Designing a helical binder for UreE

A tyrosine on a helix marked this site on Ruminiclostridium UreE, with glycines and hydrophobic residues nearby. Every structure and binding effect described here was a computed prediction, not a measurement.

Target: MLIDSIICSKPEKIDLTGFDMDYVEVEWYEVSKKILHKTSKKGREVGIKLNIDRALRHGDILHLEGNSAVIVEIPECECIALEPQTLAAMGKACYEIGNRHSPLFYQEERLLMPYDPPLLEALKKCGFVAYKCSARLIRPLGGGTGGHSHGHEHTHETVSKHQHHIHEQGQSYELSNSTR

Starting binder: SRRRRSRRARFASLVYAFKQALSEARSSGSSEAERERLAEELLRQLAENGLYDEELADFFREEARSPQ

Residues numbered up to 68 belonged to the binder, and all higher numbers to the target. The binder's first and third helices met the target around Y95, with the first also reaching Y106 and L141. Each design was made from the best so far, called the template.

1. The R10Q, S13R, L56M, F59Q variant was predicted to bind less strongly than the starting binder, which remained the template. On the third helix, Q59 lost the phenylalanine's contacts with target K92 and Y95, and M56 kept A88 but lost L87. The binder shifted, and F18 and L22 also left Y95. R13 gained a hydrogen bond to the L141 backbone, which apparently did not offset the lost packing.

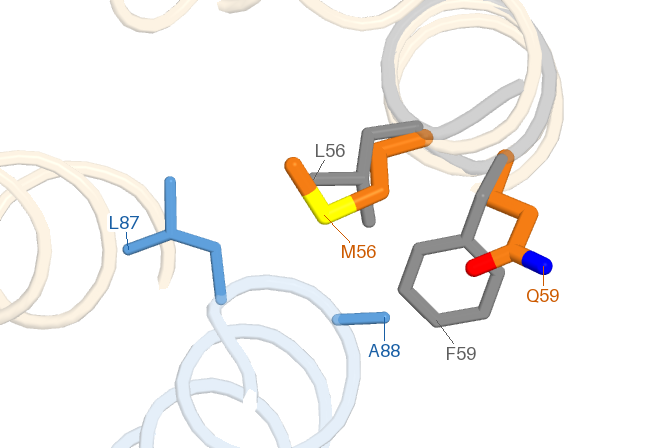
L56M and F59Q near target L87 and A88, with the old binder overlaid on the new pose, old side chains gray, new ones orange and target residues blue. Only one of the repeated predictions is pictured each time, with dashes for its possible hydrogen bonds; only those that persist from model to model count as bonds in the text.

2. Following R8M, F18Y and E63K, the target was predicted to be bound better, and this design became the template. On the first helix, M8 gave up arginine's hydrogen bonds to the P84 backbone and Y106, but added L87 to its contacts with M90 and Y106. Methionine plausibly suited this hydrophobic patch. Y18 and K63 stayed against Y95, though glutamate's hydrogen bond to it was gone. No single edit could be credited.

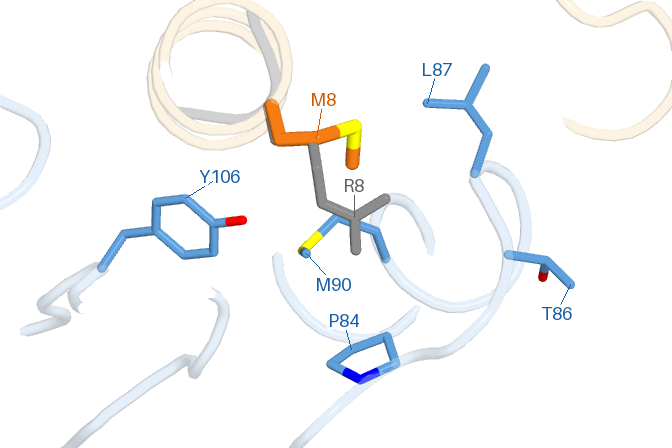
R8M beside target P84, L87, M90 and Y106.

3. Predicted affinity for L22W, E24D and F59Y was compromised. Y59 kept K92 and Y95 and added a hydrogen bond to target E96. However, W22 lost leucine's contact with Y95, as did V15 and Y18 when the binder moved. Tryptophan may have been too bulky there. Position 24 stayed clear of the target.

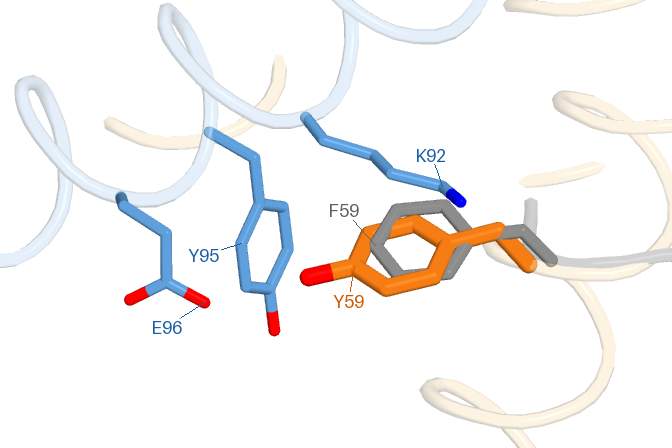
F59Y beside target K92, Y95 and E96.

4. A33S, D53L and K63E left the design a weaker binder in the prediction. L53, in a loop, settled against target L87 and A88, and E63 regained its hydrogen bond to Y95. Meanwhile binder L56 lost L87 and G91, and E55 lost a salt bridge to K92. The new leucine may have displaced existing packing instead of adding to it.

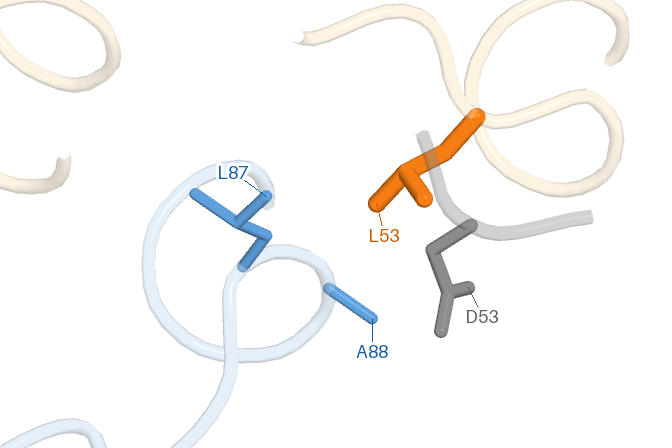
D53L beside target L87 and A88.

5. Carrying R4N, F11R and A12I, the binder was greatly impaired in predicted binding. N4 lost a salt bridge to target E109, and R11 lost the phenylalanine's seat on L87, M90 and G91, a nonpolar surface ill suited to a charge. I12 reached M90, C94 and Y106 as well as L141, but its bulk may have contributed to the binder's shift.

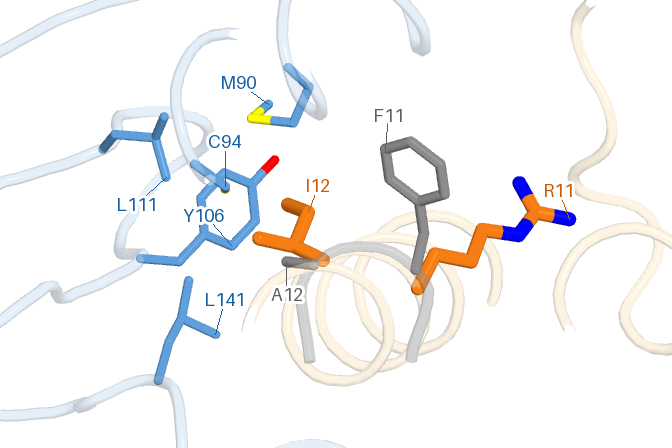
A12I and F11R near target M90, C94, Y106 and L141, with the old binder overlaid.

6. The S13E, A17G, K19Q, S28Q variant was predicted to bind more strongly, and it became the template. E13 lay against target L141, which serine had only grazed. Q19 kept lysine's contacts with Y95, G98 and N99, including the hydrogen bond to N99, while removing a positive charge. G17 made no contact and Q28 only brushed H154. A shift also let binder R26 hydrogen-bond to Y95, so the gain had several possible sources.

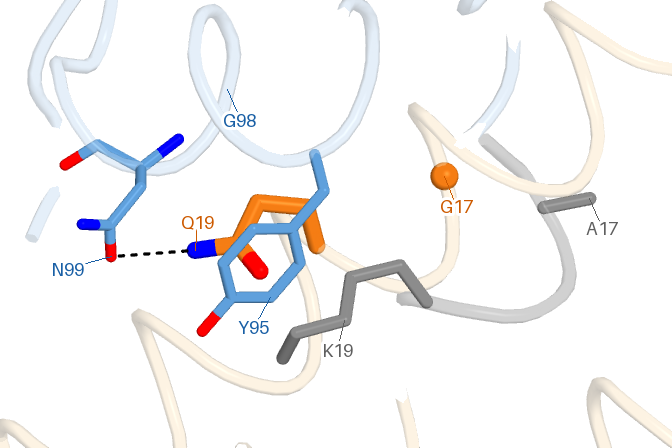
K19Q and A17G, with target Y95, G98 and N99.

7. Following E13S, G17A, Q19R and K63E, the target was expected to be bound worse than by the template. S13 traded packing against L141 for a hydrogen bond to the G142 backbone. R19 matched glutamine's contacts, and E63 hydrogen-bonded to Y95 while R26 ceased to. Lost packing or the altered charges could have been responsible.

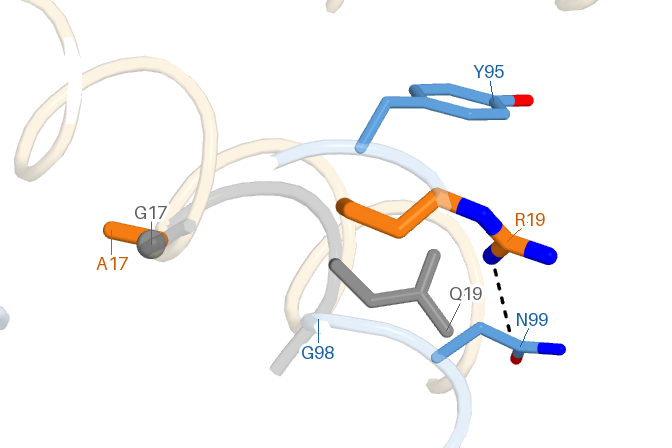
Q19R and G17A, with target Y95, G98 and N99.

8. Computed affinity for E24M, Q28R and K63D was reduced. Positions 24 and 28 at most skimmed the target's histidine-rich tail. D63 hydrogen-bonded to Y95, but binder L22 and R26 lost that tyrosine and L56 lost G91. As in designs 4 and 7, an acid at 63 accompanied a decline, perhaps because target E96 lay nearby.

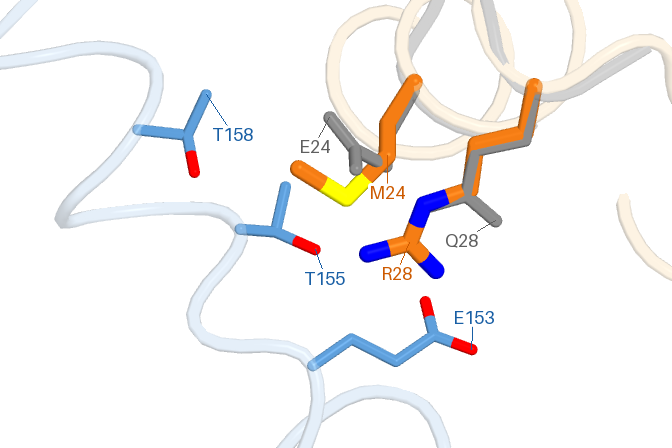
E24M and Q28R near target E153, T155 and T158, with the old binder overlaid.

9. E24H left the design about as good a binder in the prediction, and the template was kept. Glutamate had brushed target H154, and histidine brushed H150 instead. Such glancing contact with the tail seemed to count for little.

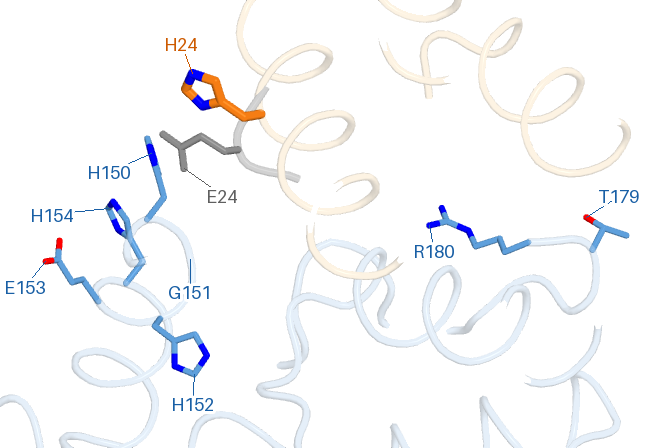
E24H near target residues H150 to H154.

10. Carrying E13P alone, the binder was impaired in predicted binding. Proline still touched target L141, but the binder moved and M8 lost Y106 while gaining T86. Proline lacks a backbone amide hydrogen, so it may have distorted the first helix.

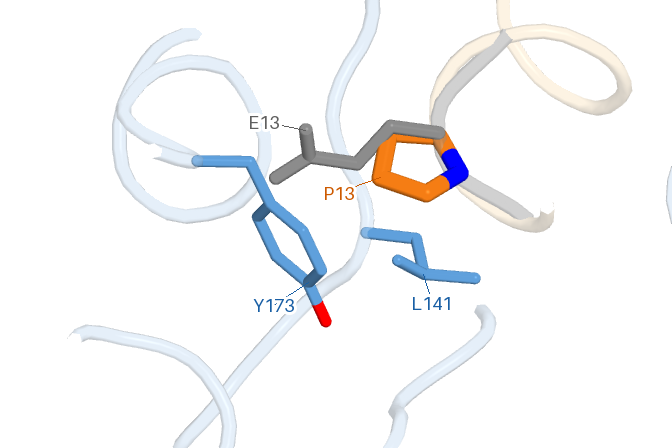
E13P with target L141 and Y173, with the old binder overlaid.

11. The M8D, F11R, L22S variant was expected to bind far less strongly. D8 lost target L87, R11 lost G91, and the small S22 no longer reached Y95. D8 and R11 both still touched M90, placing charges against a hydrophobic surface, probably at the cost of shedding water.

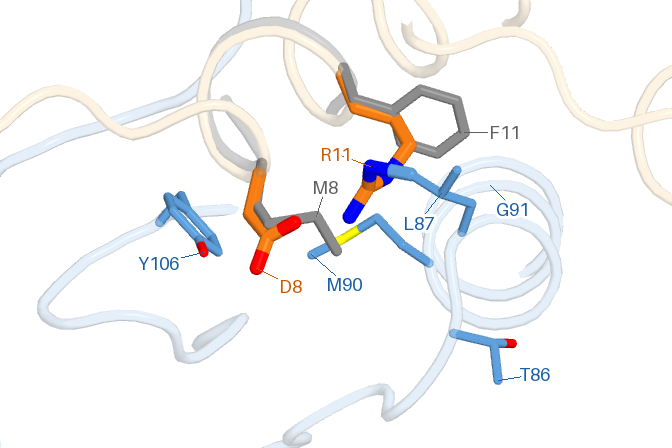
M8D and F11R beside target L87, M90, G91 and Y106.

12. Following Y16L, the target was predicted to be bound better, and this design became the template. Leucine kept target L104 and L141 but gave up tyrosine's contact with G98 and its hydrogen bond to the S102 backbone. As the binder resettled, K63 formed a salt bridge to E96, R5 replaced A9 against Y106, and R26 left Y95. This lone edit suggested that a smaller, nonpolar side chain fitted the target leucines better.

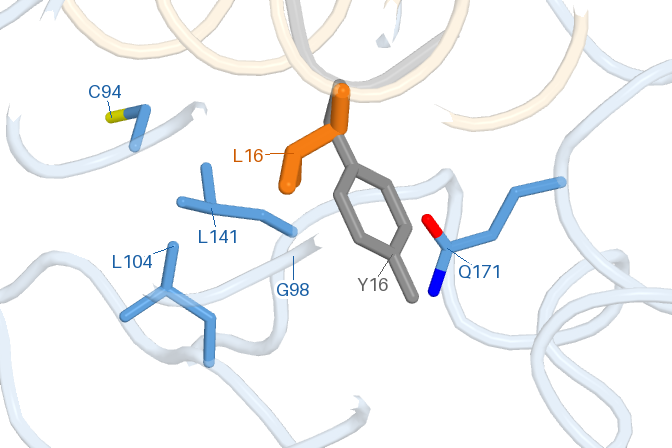
Y16L near target G98, L104 and L141, with the old binder overlaid.

13. Predicted affinity for S6N, A12E and L14H was severely compromised. Positions 6 and 14 made no lasting target contact before or after. Alanine at 12 had touched only L141, whereas glutamate also pressed against M90 and C94, and binder L56 lost L87. A charge in this hydrophobic recess was the likely problem, though H14 might also have disturbed the binder's fold.

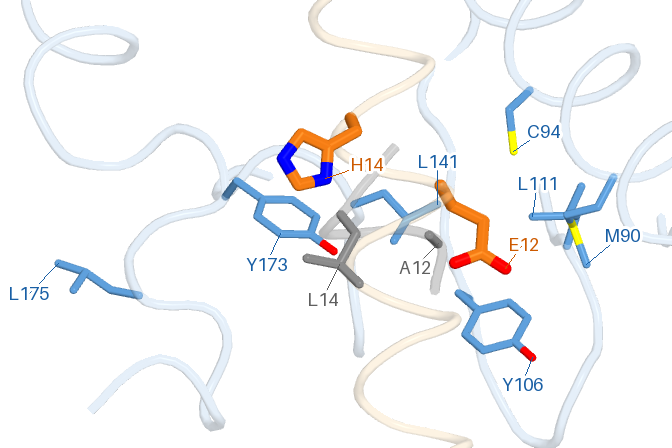
A12E and L14H near target M90, C94 and L141, with the old binder overlaid.

14. F11T, A12E, G17F and S23H left the design a far weaker binder in the prediction. T11 only grazed the target surface that phenylalanine had covered. E12 hydrogen-bonded to the G142 backbone but sat among C94, L104 and L141, and binder E13 and L16 both lost L141. The glutamate may have crowded them out. F17 and H23 stayed off the target.

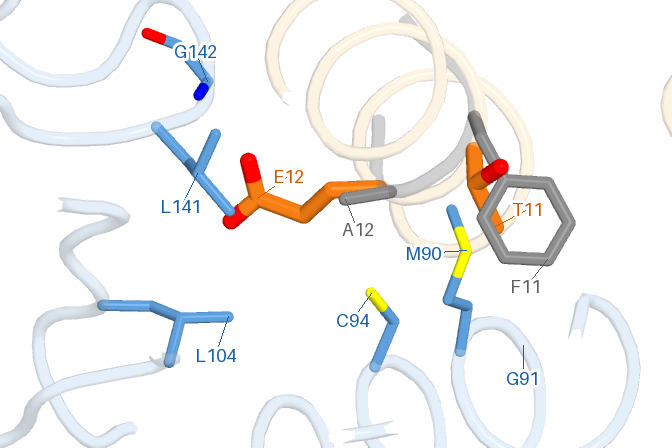
A12E and F11T near target M90, G91, C94, L141 and G142, with the old binder overlaid.

15. Carrying S6R, R10A, F11M and E13S, the binder was impaired in predicted binding. M11 preserved the contacts with target L87, M90 and G91, which may explain why the decline was milder than in designs with arginine or threonine there. In this template, E13 lay against L141 and G142 and hydrogen-bonded to the G142 and G143 backbone; serine did none of this. Binder Q19 also lost its hydrogen bond to N99.

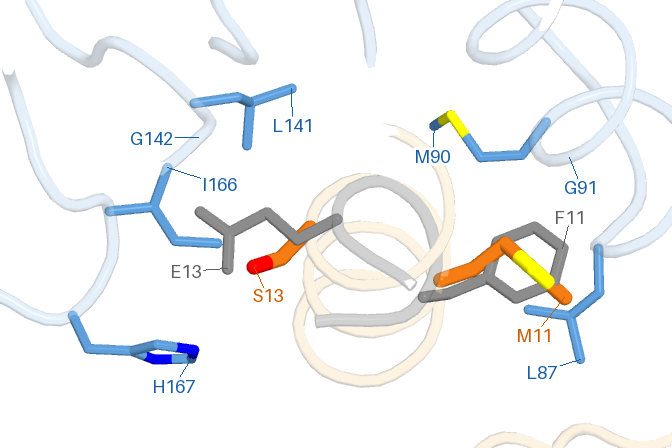
E13S and F11M near target L87, M90, G91, L141 and G142.

16. The A9K, R10T, E13S, L14F variant was predicted to bind less strongly. K9 rested against target L141, but S13 again lost the loop contacts, and binder L16 left both L104 and L141. Positions 10 and 14 stayed off the target. Lysine apparently could not replace that hold on the loop.

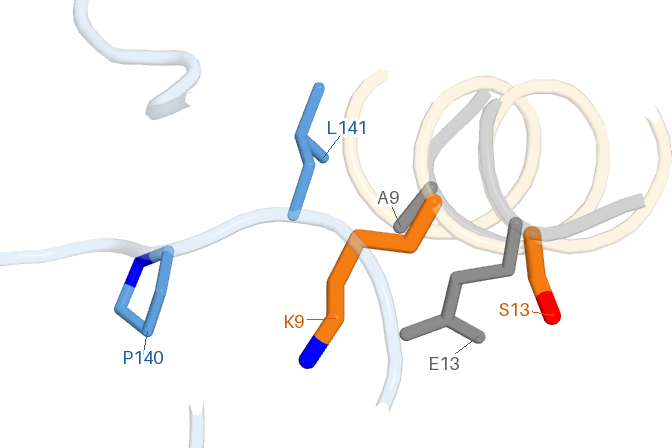
E13S and A9K beside target P140 and L141, with the old binder overlaid.

The best overall was design 12, which carried R8M, S13E, Y16L, A17G, F18Y, K19Q, S28Q and E63K. It was predicted to bind far better than the starting binder, with a confidently modelled interface.

Final binder: SRRRRSRMARFAELVLGYQQALSEARSQGSSEAERERLAEELLRQLAENGLYDEELADFFREKARSPQ

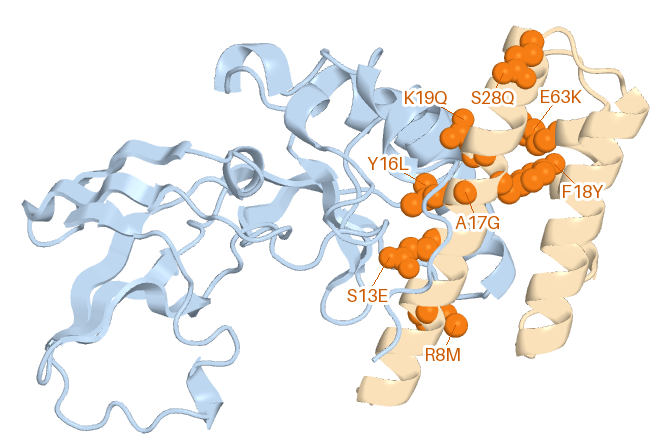
The final complex, with the target pale blue, the binder pale orange and side chains changed from the start as orange spheres.

The predictions favored hydrophobic side chains on the first helix: methionine at 8 and phenylalanine at 11 over the target's L87 and M90, a small alanine at 12, and leucine at 16 against L104 and L141. They favored keeping target Y95 surrounded by binder V15, Y18, Q19, L22, F59 and F60, with L56 covering L87, A88 and G91. Around the edges, the favored design placed glutamate at 13 by the glycine loop, glutamine at 19 by N99, and complementary charges at R4, E55 and K63, opposite E109, K92 and E96.

The predictions disfavored proline at 13. On the less direct evidence of combined edits, they also disfavored charges at 8, 11 or 12, bulk at 12, serine at 13, acids at 63, and new hydrogen bonds gained at the expense of packing.